# Design review: a nanobody against a bacterial DUF4352 domain-containing protein

Target, a DUF4352 domain-containing protein or one domain of it: MLHVKLPTALALSLALAGTLALSACDDDNAPEPQQEEASTPTDGDTAGAPTADCPATSVAATTPGGATLTLEHAAAVSLEGGAAYTVYLSDFAIDAASLSMFSTPSVPETGTLFTVSVTIFNAQGELPVLEAGQVVEADRPFGELTFIVTTNEGATFDGNSAGQQGTVTLTAVGDPVCGTVEYSDNVRSLSGSFLAPTRSF

Starting nanobody (VHH): QVQLVESGGGLVQAGDSLRLSCAASGRTFSILAMGWFRQAPGKERERVASIQSYTGKIDYADSVKGRFTISRDNAKRTLYLQMNTLKPEDTAVYYCAAALVNFITYWGQGTQVTVSS

Co-folded model of the target and the binder:
Amino acid sequence: MLHVKLPTALALSLALAGTLALSACDDDNAPEPQQEEASTPTDGDTAGAPTADCPATSVAATTPGGATLTLEHAAAVSLEGGAAYTVYLSDFAIDAASLSMFSTPSVPETGTLFTVSVTIFNAQGELPVLEAGQVVEADRPFGELTFIVTTNEGATFDGNSAGQQGTVTLTAVGDPVCGTVEYSDNVRSLSGSFLAPTRSF
Amino acid sequence: QVQLVESGGGLVQAGDSLRLSCAASGRTFSILAMGWFRQAPGKERERVASIQSYTGKIDYADSVKGRFTISRDNAKRTLYLQMNTLKPEDTAVYYCAAALVNFITYWGQGTQVTVSS
Repeated sequence: MLHVKLPTALALSLALAGTLALSACDDDNAPEPQQEEASTPTDGDTAGAPTADCPATSVAATTPGGATLTLEHAAAVSLEGGAAYTVYLSDFAIDAASLSMFSTPSVPETGTLFTVSVTIFNAQGELPVLEAGQVVEADRPFGELTFIVTTNEGATFDGNSAGQQGTVTLTAVGDPVCGTVEYSDNVRSLSGSFLAPTRSF
Repeated sequence: QVQLVESGGGLVQAGDSLRLSCAASGRTFSILAMGWFRQAPGKERERVASIQSYTGKIDYADSVKGRFTISRDNAKRTLYLQMNTLKPEDTAVYYCAAALVNFITYWGQGTQVTVSS
């Protein structure tokens, strides 16, 4: 059984954290000049051209609400010097440059967002840098969260992980982060590849 | 899962210093980043400072750079904000925040800082 205990839904803090809180924080990142050449609006949230090793985002999904769809948009956040990634997969465009370390992207009323969070804690509780070629499993014997999937259907959040199983394989790290995902639990599934333009913090 | 409790707020004069504390409890090793945010009356909440848990990478808002210092004591599971050379514009409710590996952000209840001229 691949089981990840999700924290109790602190959806209670959603109004403070998830929706508005970090718009003001993103103002502090405006002085970073390296984003100027990417200021031309990125069409479809892809920063680079797909390659054989990093194909365009296409992830087949089933949602807790019973929808079946293909997610064709991706963007990511990288934390901890590349030791933690959060990959967003969606049916709406996401601007990677607008991403925040303290909130998820706003989800349109009719939109679907999957969040795939990836870390590997070692036996000493350290967080090693993730590398291309790594396979990350949904459940590990050491008991730390390594691969977590959540879903928003509009404003409706679902973080259930009962019956979880699957893997994420990273084929590229940095910007973009690329890989494949094969995941299921009792309420959702993902299968496919992603190319996620990445904002690093 | 994670609980955050702020303390150290109060009423001070312009030019004074204050030190805010945020005690974290629960499953704290799952925290990837912590930060201080503030919200002044009639304004949107803004990030003041943040620190990443494992690398220790720190970032400050421009308005506080050089005056405020974020730090932590891992043994006490406590985040600090040392605020020097306080200005009336620093008046706000200050919040501690923690971003976890599961992408849920936890918030404290807030502590009031009031800086009078």

The site combines target strands carrying L79, T86, S117 and I148 with loops carrying E80, M101, F102, F121, L127 and F201. Initially, binder A33, F37, S50, A97, A99 and T105 surround target F102, CDR2 hydrogen-bonds to target E80, and CDR3 reaches the strands. Numbering is sequential along each chain and follows no antibody scheme.

All structures and binding changes described here are computed predictions, unconfirmed by experiment. Each mutant is built from and compared with the baseline, the best design so far.

## The pocket around target F102

A33M/A97L is predicted to weaken binding greatly. In the baseline, both alanines, in CDR1 and CDR3 respectively, lie against target F102, and A33 also meets target M101. The mutant cannot be placed reliably, but its longer side chains plausibly fill space that the ring needs.

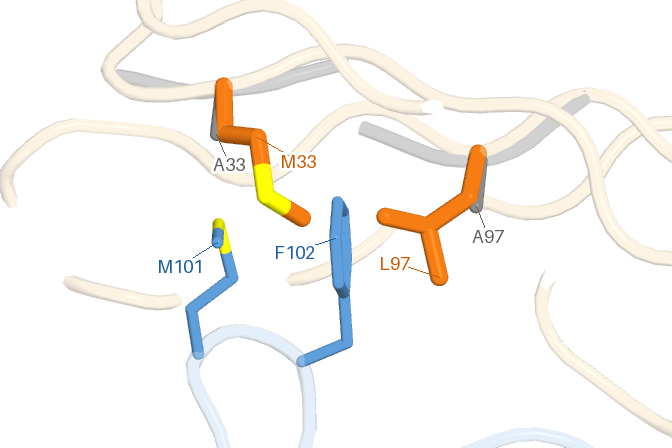
A33M/A97L overlaid on the baseline pose beside target M101 and F102, with old side chains gray, new ones orange and target residues blue. Throughout, dashed lines are the polar contacts of just the one model drawn; the text follows the consensus of the predictions, so the two can differ.

## CDR3 and the target strands

Predicted affinity falls sharply with D59N/V101L/N102M. Binder V101 originally contacts target F121 and forms a backbone hydrogen bond to S117, while binder N102 rests on target I148. Their replacements only graze the strands, and CDR2's N59 only brushes target M101. The shifted pose adds a hydrogen bond from binder K57 to the target F201 backbone, apparently too little to offset the looser CDR3.

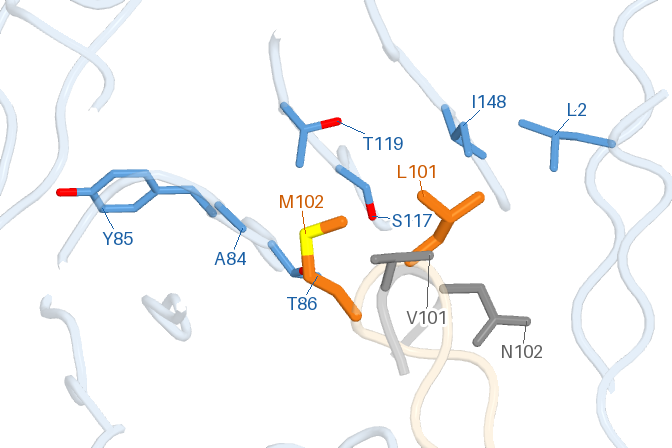
V101L/N102M near target T86, S117, T119 and I148.

F103I/Y106N comes out behind in the prediction. Binder position 103 trades target T86 for T115 and I148, while position 106 has no lasting contact either way. The pose moves, gaining some contacts but separating binder L32, A97 and V101 from target L79, F102 and F121, respectively. Those hydrophobic losses may outweigh the gains.

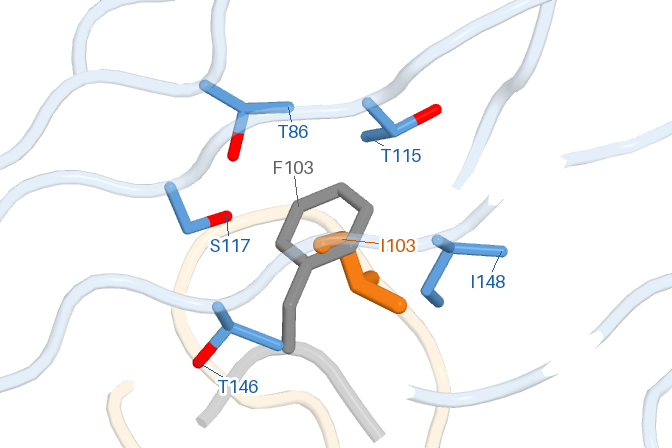
F103I near target T86, T115 and I148, with the baseline overlaid on the new pose.

With D59N/F103W, predicted binding is much weaker. Binder D59 has no steady partner in the baseline, whereas F103 leans on target T86. Tryptophan may be too bulky there, although no dependable pose confirms this.

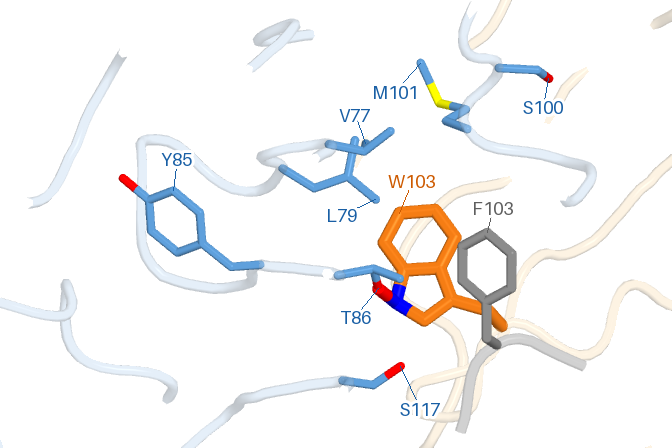
F103W near target L79, T86, M101 and S117.

N102D/F103S is predicted to strengthen binding and becomes the baseline. Binder D102, similar in shape to asparagine, keeps the contact with target I148. Binder S103 stays against target T86 and, in a shifted pose, hydrogen-bonds to T86 and S117. A small hydroxyl seems to suit these polar strand residues better than a phenyl ring, though neither mutation is tested alone.

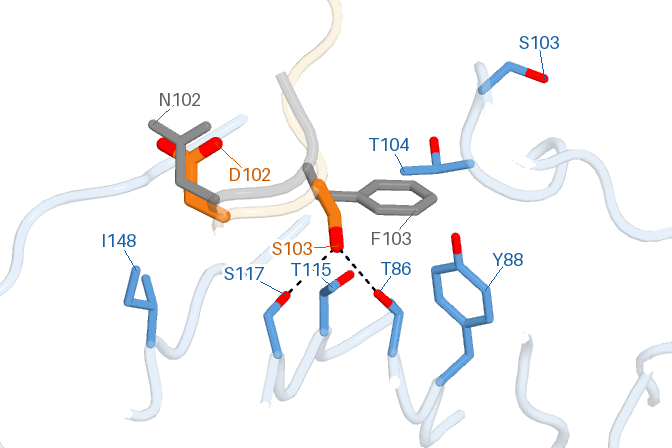
N102D/F103S near target T86, S117 and I148.

## The CDRs and the target's surrounding loops

R27I/F29W falls far behind in the prediction. In the baseline, both CDR1 residues contact target F142, and F29 also meets target G143. Shortening the arginine and enlarging the ring may spoil that fit, but the mutant's placement is uncertain.

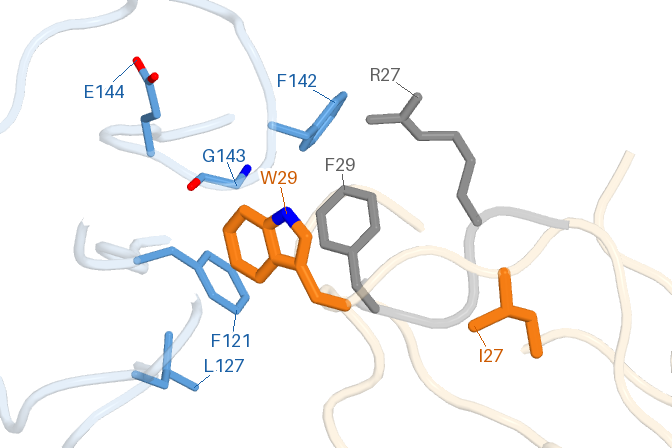
R27I/F29W overlaid on the baseline pose near target F121, F142 and G143.

Predicted affinity rises with T55Y/V101I/I104R, and all three are carried forward. In CDR2, Y55 gives up threonine's side-chain hydrogen bond to target E80 but retains the backbone bond and packing. Its longer side chain also hydrogen-bonds to the target L127 backbone. In CDR3, I101 keeps target F121 but loses valine's contacts with T119 and F142, while position 104 still only skims target F157. The bond to L127 is a plausible contributor, but its effect is not isolated.

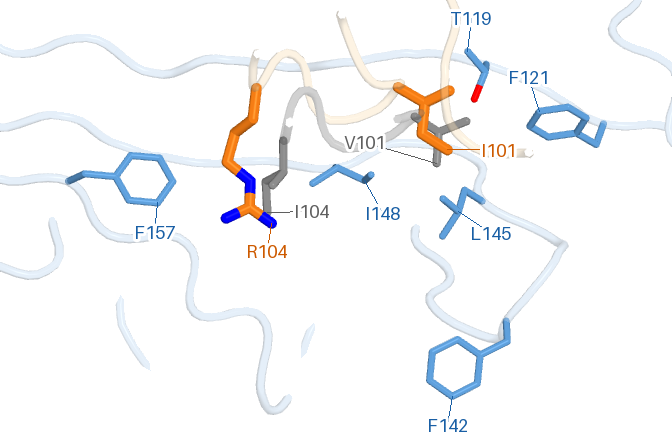
V101I/I104R near target T119, F121, F142 and F157.

F29K/A98I makes predicted binding much weaker. Binder K29 loses the phenylalanine's contact with target G143, and position 98 remains at the fringe of target F102. Elsewhere, binder S103 loses its hydrogen bond to target T86, while new contacts form with target L79 and S117. These mixed changes do not clearly explain so large a drop.

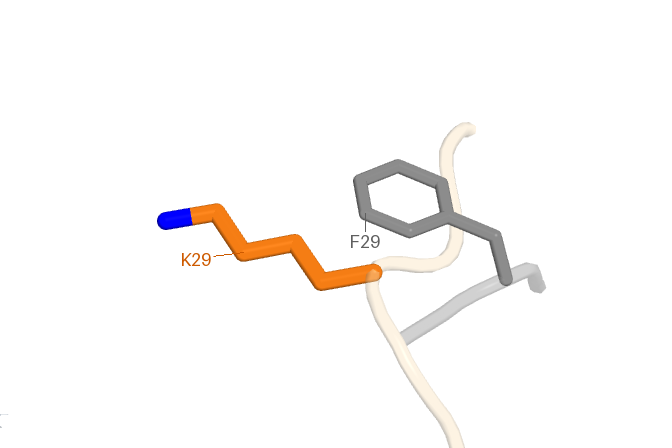
F29K with the baseline overlaid on the new pose and no target residue close enough to draw.

## The surfaces facing target F102, E80 and T86

For R27S/A33R/A98G, predicted affinity falls steeply. In the baseline, binder R27 meets target F142, and binder A33 sits against target F102, which A98 scarcely reaches. No reliable complex emerges; a long, charged arginine at position 33 may crowd the pocket, and glycine may loosen CDR3.

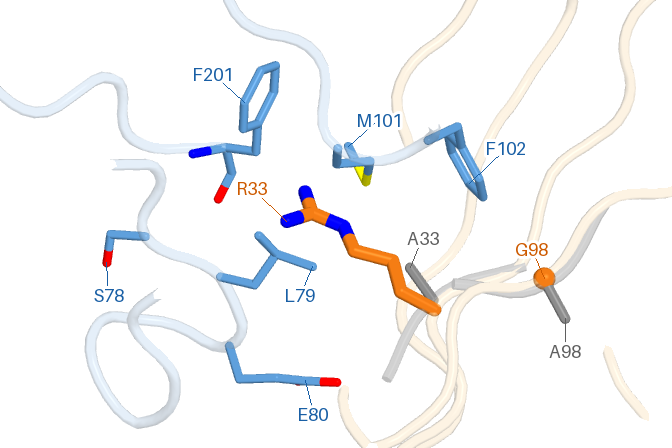
A33R/A98G overlaid on the baseline pose near target L79, M101 and F102.

R27M/Q52H/G56K is predicted to weaken binding substantially. It replaces binder R27, beside target F142, and Q52, which hydrogen-bonds to the backbones of target E80 and F201. Histidine may not reproduce glutamine's reach, and lysine adds bulk where binder G56 just grazes target E80. The mutant's pose is too uncertain to distinguish these causes.

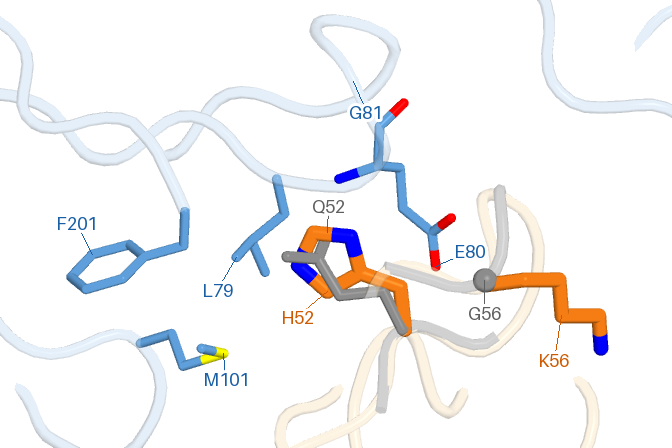
Q52H/G56K near target E80, G81 and F201.

The prediction puts A99R/S103R far behind. Binder A99 adjoins target F102, and binder S103 hydrogen-bonds to target T86 and S117. Arginine could overfill either space, though there is no trustworthy pose to inspect.

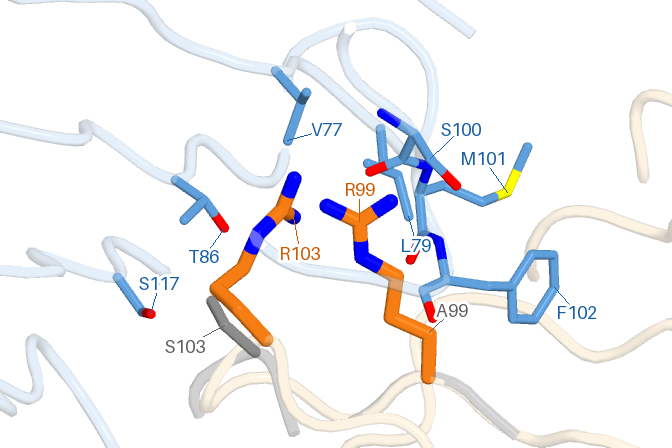
A99R/S103R overlaid on the baseline pose near target T86, F102 and S117.

A99V/I101T comes out ahead in the prediction and becomes the baseline. Binder V99 stays on target F102 with a little more nonpolar surface, while T101 keeps target F121 and adds T119. Binder L32 gains target L79, A84 and T119, although binder A33 loses target F102. Position 99 apparently accepts modest hydrophobic growth. Position 101 may prefer branching next to the backbone, which valine, isoleucine and threonine share and leucine lacks.

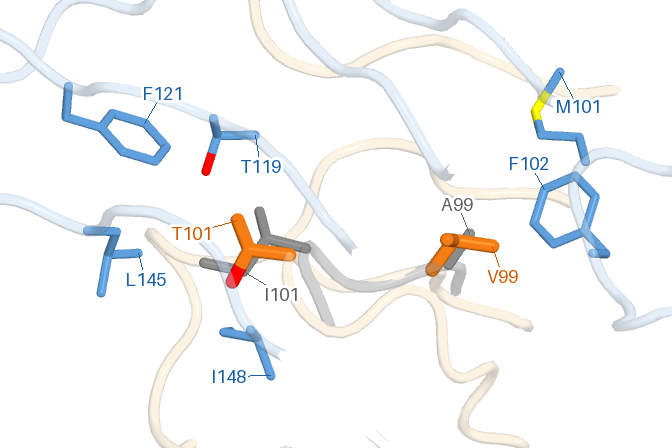
A99V/I101T near target F102, T119 and F121.

Predicted binding is far weaker with F29L/A33M/A97V. Binder F29 now only brushes target F121 and L145, whereas binder A33 and A97 contact target M101 and F102, respectively. The mutant has no dependable placement, but as with A33M/A97L, crowding of the pocket is a reasonable inference.

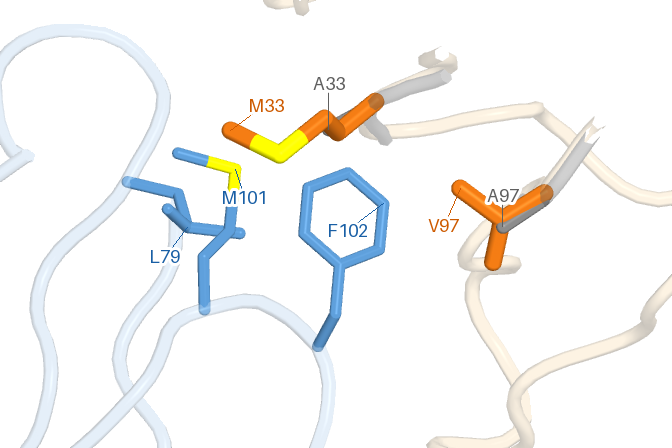
A33M/A97V overlaid on the baseline pose near target L79, M101 and F102.

Q52V/S103R sharply lowers predicted affinity. Valine cannot make binder Q52's side-chain hydrogen bonds to target E80 and F201, and arginine probably fits poorly in serine's place beside target T86 and S117. The complex cannot be modelled with confidence, and either mutation could be responsible.

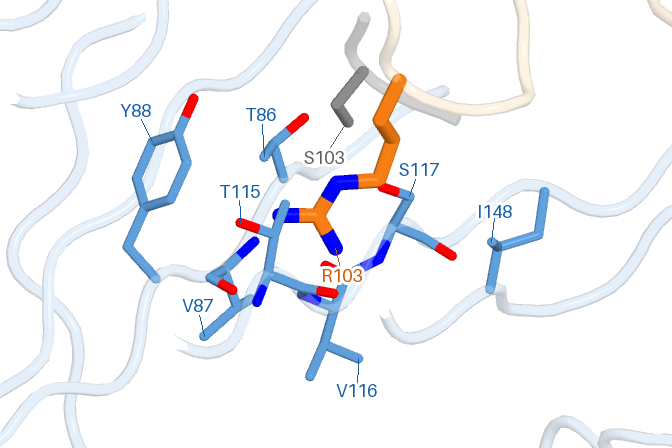
S103R overlaid on the baseline pose near target T86, T115 and S117.

G35L/S50G/S103D comes out far behind in the prediction. Binder S50 lines the pocket for target F102, with G35 at its edge, so this mutant removes one side chain there and adds another. At binder position 103, aspartate puts a charge beside target T86 and S117 and cannot donate hydrogen bonds as serine can. Without a reliable pose, these remain possible causes.

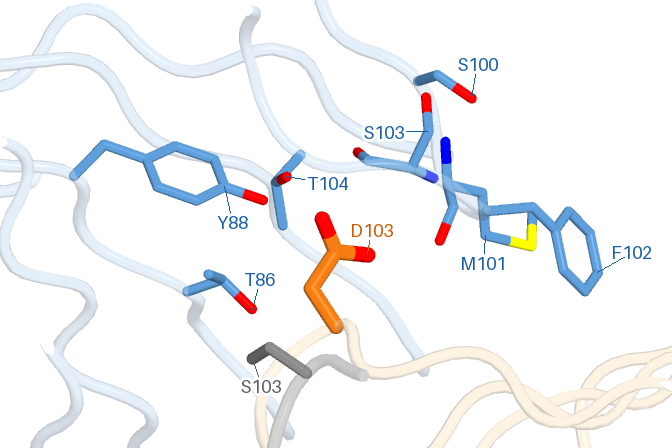
S103D overlaid on the baseline pose near target T86, Y88 and F102.

With G35L/S50I, predicted affinity drops steeply. Both mutations add bulk where small binder residues border target F102. The mutant's position is unresolved, but the result suggests that room for the ring matters more than added hydrophobicity.

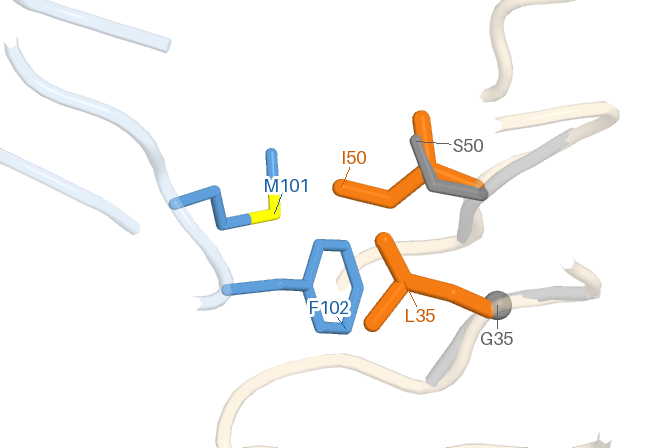
G35L/S50I overlaid on the baseline pose near target M101 and F102.

## The whole interface

The best design carries T55Y/A99V/I101T's substitutions together with N102D/F103S/I104R; relative to the start, that is T55Y/A99V/V101T/N102D/F103S/I104R. Its interface is modelled with confidence, and its predicted binding is much stronger than the starting nanobody's.

Final sequence: QVQLVESGGGLVQAGDSLRLSCAASGRTFSILAMGWFRQAPGKERERVASIQSYYGKIDYADSVKGRFTISRDNAKRTLYLQMNTLKPEDTAVYYCAAVLTDSRTYWGQGTQVTVSS

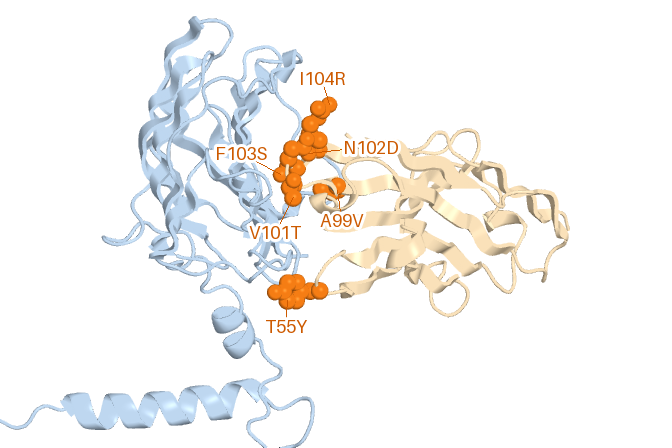
The final complex, with the target pale blue, the binder pale orange and side chains that differ from the start as orange spheres.

Every mutant combines mutations, so preferences at single positions are inferred. The predictions favor a roomy pocket for target M101 and F102, lined by binder F37, T105 and a modest hydrophobe such as V99, with small residues retained at A33, G35, S50 and A97.

In CDR2, they favor Q52's amide for the target E80 and F201 backbones, backbone hydrogen bonds from binder positions 53 to 55 to target E80, and tyrosines at 54 and 55 reaching target L127. In CDR3, they favor a compact branched residue at 101 against target T119 and F121, a short polar residue at 102 beside target I148, and serine at 103 for target T86 and S117. Binder L32, K57 and R104 add packing against target L79, F201 and F157, respectively.

The predictions disfavor bulky additions to the pocket, large or charged side chains at binder position 103, and replacement of binder Q52. Every mutant that alters binder R27 or F29 also falls far behind, so the predictions favor keeping both.